Researcher: Bacterial large ribosomal subunit protein bL25 presents a site where nonpolar side chains lie among charged and polar ones. How can a minibinder cover the former while satisfying the latter?

The target sequence is: MERPVLVVETREGLKKGNARKLRARGLIPAVFYGPRSKTLPLVLDPKELSRTLQTEAGANVLIDLDIRNADELGRKVVMVKDIQIHPLQRVILHADFYEVSLDEMVNVEIPIHLIGKSEGVKAGGILEQVRRVIEIQCLPADIPKFIEVDVTALKIGDSIHVESIQIEKAKILAETNFTIATVVPPAAEEKKVVEEEVAEVAAEGEVKEEPKEKEKKEKKEEEK

The starting binder is: MSKKEKLKILKRFLRRLMRELSHDTEHRRFLRRSVRFLERLADIGDDEAMEDFIENLLDFLREIGLKKEVRALKKIMRKIR

Structure prediction before any mutation:
């Protein structure tokens, strides 16, 4: 299957002054960059980009970027390095395109999919996914759609860390052994805390805190 | 004002926002990505994209009801222009 083609224009050929005009025309700004090319500001139709991302393996699809107003560049093979989606409107606001060479390693963020039903969840625990993506380094042809992590063996109080992930033909880019997922106890098992001497605790806390600062906002205005 | 100084002011504002929204991982992720885009745009000096980014950020803050933060960002933008 051939790579999808996305037609974009360089903004260097356009004159200044039009962030609002881009939005009014339904266009968004983007950036093209890479090891063999100068950084170029682009403009594109977000609907076309969204369509491209829907027909392939998500955000890690390889795209033939057809850059107009830059005839000497021709088509470039890129991937979407980063994309900003409005959290409420769910529309694409900005995108970074990174130039790729099929024989050079790239750094990409890959979704983590938790699979299996945890023993801790069966016992009433709550599965929490602490990390939803992980950065890896691999060749463009070896980019996985996602990384599956089996949580079946996790009991209440257990966690899975990044070191337990095995992935072929890719290197995990983690500086620390961070937590991927954990199973925590359900809140309904909390014991009731009996509060007996609230006034004693409050008095001790108030003395230690010396809430002279409670009216700082008024004093800050005076201080300035 | 230099591009580095403008970027520093905007990043400080966004990091403060991320701390205030620490309980909303989706909004915090959006702000973190916004910092990355801001850094990229400053590297290339793309003022038009910077304006578009700020307008989108203002729309986001309005939609989640952070009126004080909208005013603060507008004030910052007047200062650094």
């Amino acid at each position: 299957m051939e790579r999808p083609v996305l037609v974009v224009e360089t903004r260097e050929g356009l004159k200044k002054g039009n962030a609002r005009k881009l939005r009014a025309r339904g266009l968004i700004p983007a950036v093209f960059y890479g090891p063999r090319s100068k950084t170029l500001p682009l403009v594109l139709d977000p609907k076309e980009l969204s369509r491209t991302l829907q027909t392939e393996a998500g955000a890690n699809v390889l795209i033939d970027l057809d850059i107009r107003n830059a005839d000497e560049l021709g088509r470039k093979v890129v991937m979407v390095k980063d994309i900003q989606i409005h959290p409420l409107q769910r529309v694409i606001l900005h995108a970074d395109f990174y130039e790729v060479s099929l024989d050079e390693m790239v750094n990409v963020e890959i979704p983590i999919h938790l699979i299996g039903k945890s023993e801790g969840v069966k016992a009433g625990g709550i599965l929490e996914q602490v990390r939803r993506v992980i950065e890896i380094q691999c060749l463009p042809a070896d980019i996985p759609k996602f990384i599956e992590v089996d949580v079946t063996a996790l009991k209440i109080g257990d966690s899975i860390h990044v070191e337990s992930i095995q992935i072929e033909k890719a290197k995990i880019l983690a500086e620390t052994n961070f937590t991927i997922a954990t199973v925590v106890p359900p809140a309904a098992e909390e014991k009731k805390v009996v509060e007996e001497e609230v006034a004693e605790v409050a008095a001790e806390g108030e003395v230690k805190e010396e809430p002279k600062e409670k009216e700082k906002k008024e004093k800050k205005e005076e201080e300035k | 004002m230099s591009k580095k100084e403008k970027l520093k002011i905007l990043k400080r504002f966004l990091r403060r926002l991320m701390r205030e929204l620490s309980h909303d991982t989706e909004h915090r992720r959006f702000l973190r990505r916004s910092v990355r885009f801001l850094e990229r745009l400053a590297d290339i000096g793309d003022d038009e994209a910077m304006e578009d980014f700020i307008e989108n950020l203002l729309d986001f803050l309005r939609e989640i009801g952070l009126k004080k933060e909208v005013r603060a960002l507008k004030k910052i933008m007047r200062k650094i222009r």

Modeller: The structures and binding effects discussed here are all computed, not measured. Initially, binder helix 2 lies across the target's strands and reaches the loop containing target P87. Helix 3 spans from target A19 and R23 to that same loop.

Researcher: What does A49->G do in binder helix 3?

Modeller: It is predicted to be neutral. Alanine rests against target P29, whereas glycine only grazes target R11. New contacts, including a salt bridge from binder D52 to R11, may compensate. The parent sequence, meaning the best design so far, stays unchanged.

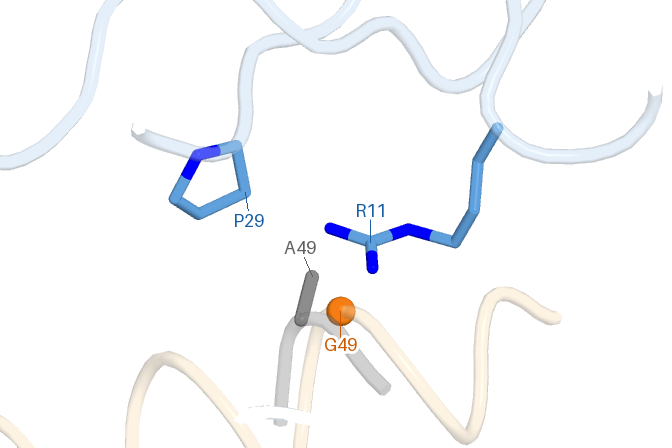
A49->G near target R11 and P29, with the old side chain gray, the new one orange and target residues blue. Each close-up shows one of several predicted models, with close polar atoms joined by dashes; only those that persist from model to model count as bonds in the text.

Researcher: And R33->H, in helix 2?

Modeller: The mutant scores level with the parent, so arginine stays. A salt bridge to target D82 and a hydrogen bond to the target I83 backbone give way to packing against target Q84, apparently an even trade.

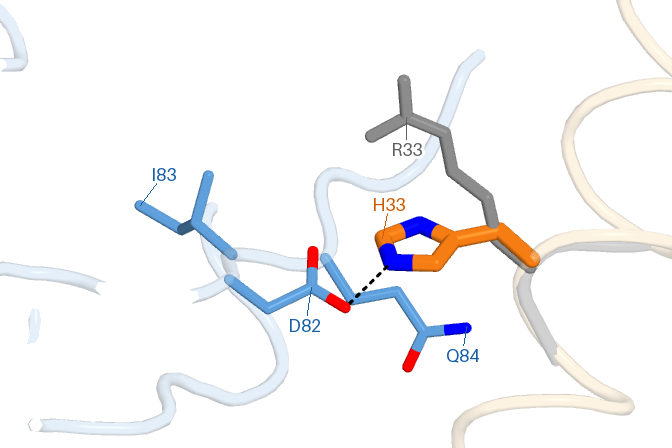
R33->H with target D82, I83 and Q84, the old binder superimposed on the new pose.

Researcher: What about F30->M, a turn earlier?

Modeller: The predicted effect is neutral, and phenylalanine is retained. Its ring contacts target Q84, I85, P87 and L93. Methionine keeps only P87, but its nonpolar bulk may suffice.

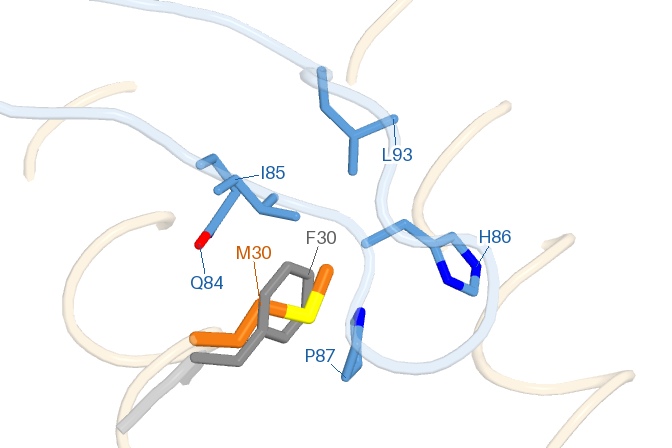
F30->M beside target Q84, I85, P87 and L93.

Researcher: And F30->S?

Modeller: That mutant underperforms in silico, with no reliable placement on the target. Serine is probably too small and polar to replace the ring's packing around target P87.

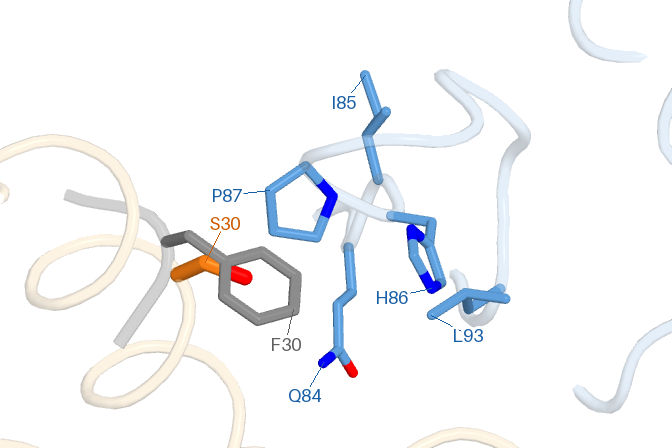
F30->S beside target Q84, I85, P87 and L93.

Researcher: How does L41->Y fare, farther along helix 2?

Modeller: It outperforms the parent in silico and is carried forward. Leucine hardly reaches target V31, while tyrosine packs against it and hydrogen-bonds to target H94. A ring tipped with a hydroxyl seems suited to this mixed surface.

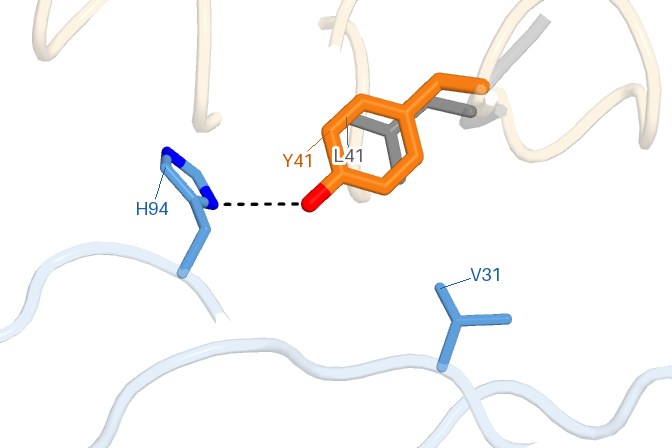
L41->Y with target V31 and H94.

Researcher: On that new parent, what does F30->K do?

Modeller: It scores far below the parent, and its binding pose is uncertain. Phenylalanine covers target Q84, P87 and L93, where burying a charge would probably be costly.

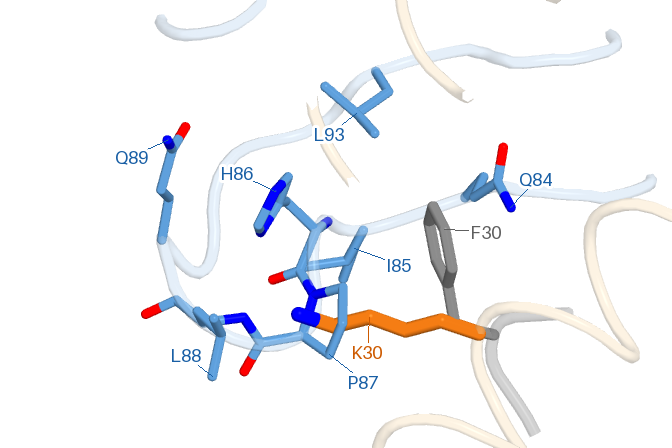
F30->K overlaid on the earlier pose, near target Q84, P87 and L93.

Researcher: What about E48->D in helix 3?

Modeller: It is predicted to be neutral and is not kept. The shorter acid loses the salt bridge to target R11 but settles against target A19, which may offset the loss.

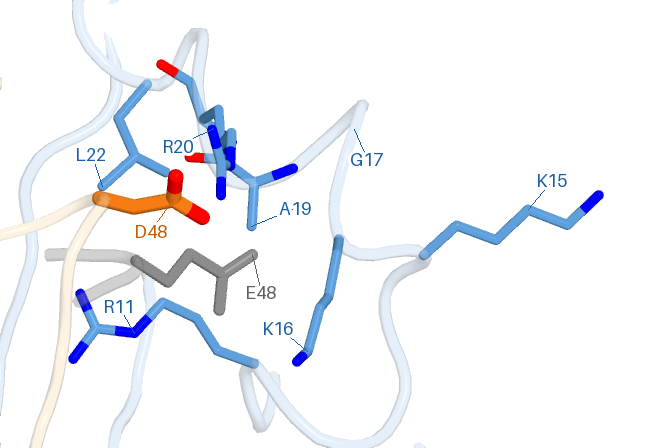
E48->D among target residues including R11 and A19.

Researcher: And E51->I, on the same helix?

Modeller: The two score about the same, so glutamate remains. It skims target G17, N18 and A19. Isoleucine packs against A19 and binder E48 gains contact with G17, but the contacts do not explain why this brings no advantage.

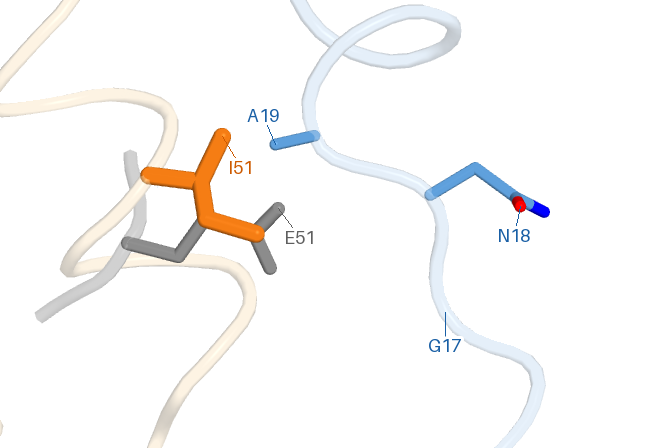
E51->I beside target G17, N18 and A19.

Researcher: What happens with S34->K in helix 2?

Modeller: It is predicted to be strongly deleterious, and no dependable pose emerges. Serine hydrogen-bonds to target Q84, and a long, charged lysine may not fit that space.

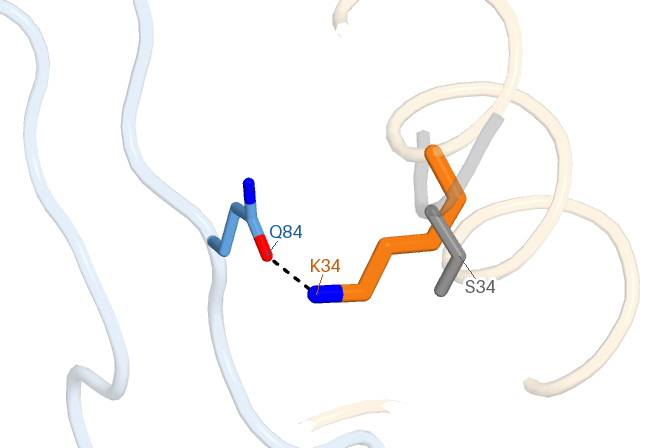
S34->K with target Q84.

Researcher: And I44->N, near that helix's end?

Modeller: This mutant underperforms badly in silico and cannot be placed with confidence. Isoleucine lies against target V31 and T39. Asparagine likely sacrifices that nonpolar packing while introducing an amide that needs hydrogen-bond partners.

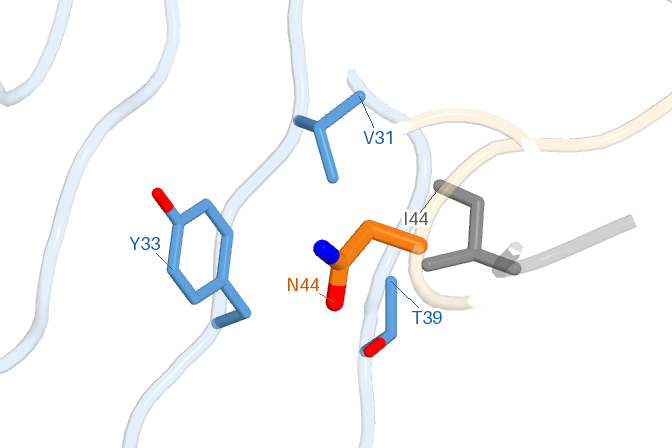
I44->N overlaid on the earlier pose, with target V31, Y33 and T39.

Researcher: What does D46->L do in the adjoining loop?

Modeller: It scores on a par with the parent and is not adopted. Leucine exchanges a salt bridge to target R11 for packing against target V31, T39 and P41. Gains and losses seem to balance elsewhere too: binder Y41 gains a hydrogen bond to target D96, while binder S34 loses its bond to target Q84.

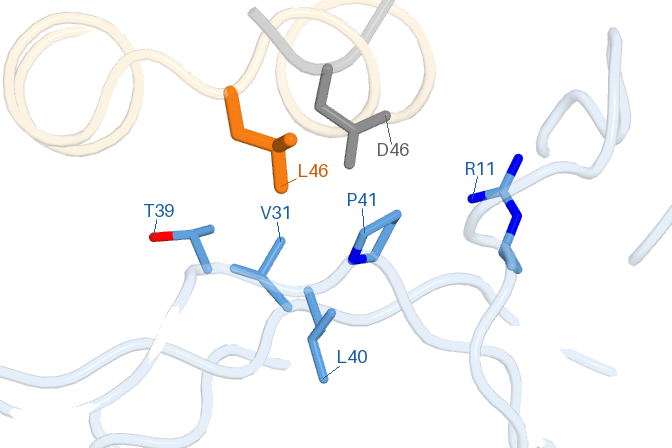
D46->L with target R11, V31, T39 and P41.

Researcher: How about A49->T?

Modeller: It scores below the parent. Alanine lightly brushes target R11, P29 and H94, whereas threonine meets target V31 and the binder shifts. Despite some new contacts, binder S34, F37 and D46 lose their links to target Q84, H94 and R11, respectively. The branched side chain may be too bulky here.

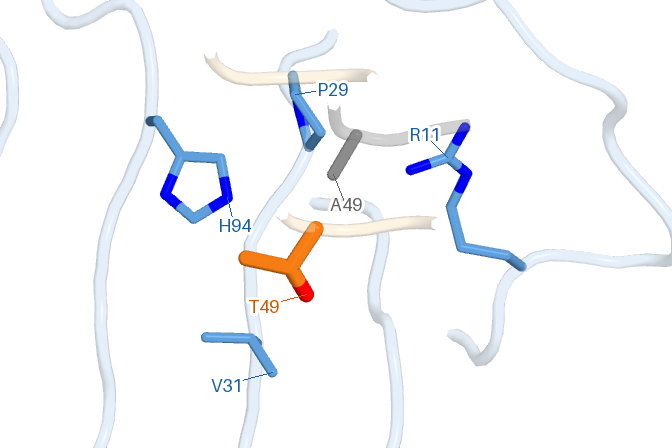
A49->T with target R11, P29, V31 and H94.

Researcher: And A49->G on the current parent?

Modeller: Here it is predicted to be beneficial, and it joins the parent sequence. Glycine only brushes target R11 and P29, but binder Y41 now packs against P29. The same substitution is neutral alongside binder L41, so removing the methyl group plausibly helps by making room for the tyrosine.

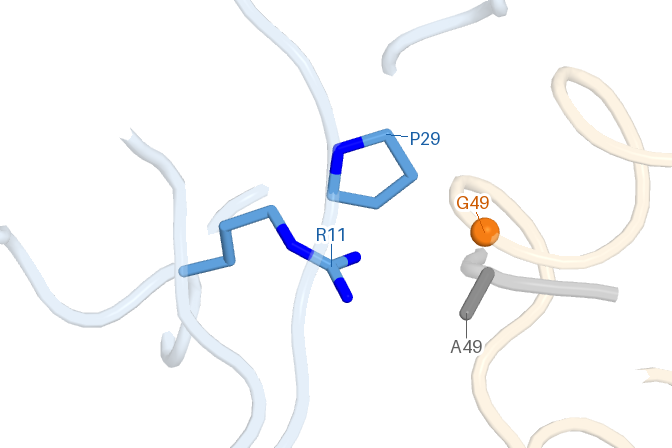
A49->G near target R11 and P29.

Researcher: What does F37->I do in helix 2?

Modeller: It scores far below the parent. Phenylalanine spans target D82 to Q84 and H94 to D96, while isoleucine reaches only Q84 and H94. Although some contacts form elsewhere, binder Y41 loses target P29 and binder I44 loses target V31. The broad ring probably helps seat the whole helix.

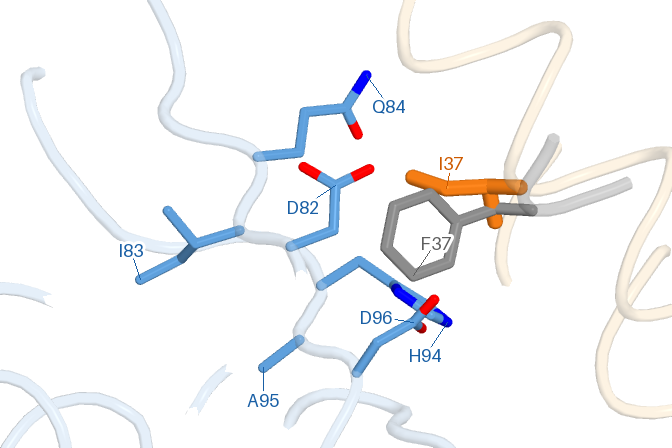
F37->I with target D82, I83, Q84, H94, A95 and D96.

Researcher: And D52->M in helix 3?

Modeller: This mutant outperforms the parent in silico and replaces it. Aspartate contacts only target P29, whereas methionine extends across target A19, L22, R23, I28 and P29. A flexible, uncharged side chain likely suits this largely nonpolar patch better than a carboxylate.

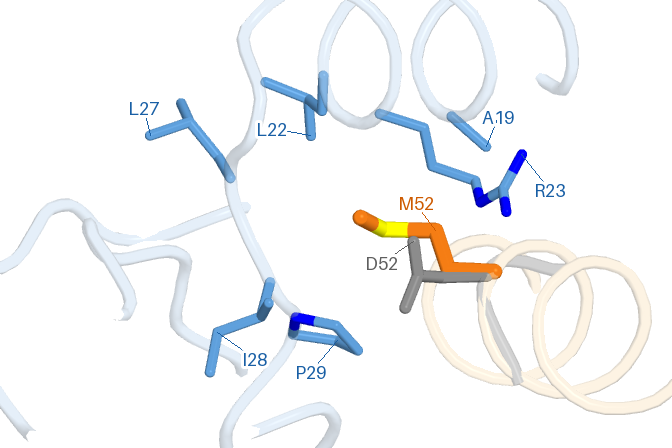
D52->M with target A19, L22, R23, I28 and P29, the old binder superimposed on the new pose.

Researcher: What about E55->D, a turn along?

Modeller: The prediction is neutral, leaving the parent unchanged. Both acids rest against target R23, so the difference in length appears unimportant.

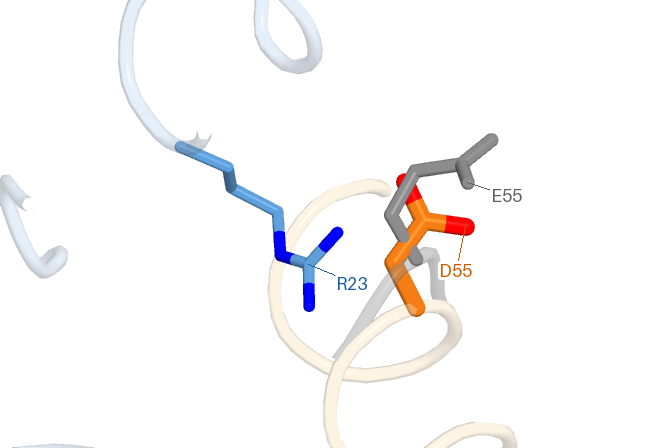
E55->D beside target R23.

Researcher: Which design is best overall?

Modeller: The one carrying L41->Y + A49->G + D52->M, which scores far above the start and has a confidently predicted interface.

Its sequence is: MSKKEKLKILKRFLRRLMRELSHDTEHRRFLRRSVRFLERYADIGDDEGMEMFIENLLDFLREIGLKKEVRALKKIMRKIR

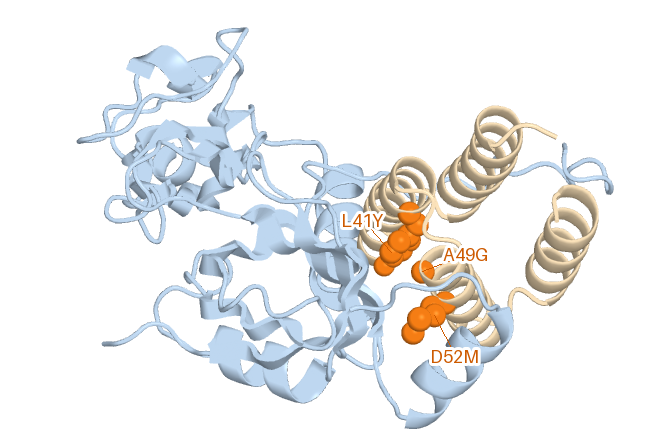
The final complex, with the target pale blue, the binder pale orange and side chains that differ from the start as orange spheres.

Researcher: What does this target want from a binder?

Modeller: The predictions favor a largely nonpolar face on binder helix 2. That means phenylalanine or methionine at 30 against target P87, an aromatic ring at 37 across the strands, and isoleucine at 44 against target V31 and T39. Tyrosine at binder 41 adds both packing and a hydrogen bond, and does best with glycine at 49. On helix 3, methionine at 52 covers the patch around target L22 and I28.

Polar contacts accompany this packing in the model: binder S34 pairs with target Q84, binder R40 with target D96, and binder D59 with target R23, though the latter two positions are untested. Binder positions 33, 46, 48, 51 and 55 each tolerate the substitution tried, without predicted gain.

The predictions argue against a small polar residue or lysine at binder 30, lysine at 34, trading the ring at 37 for isoleucine, a polar amide at 44, and added bulk at 49.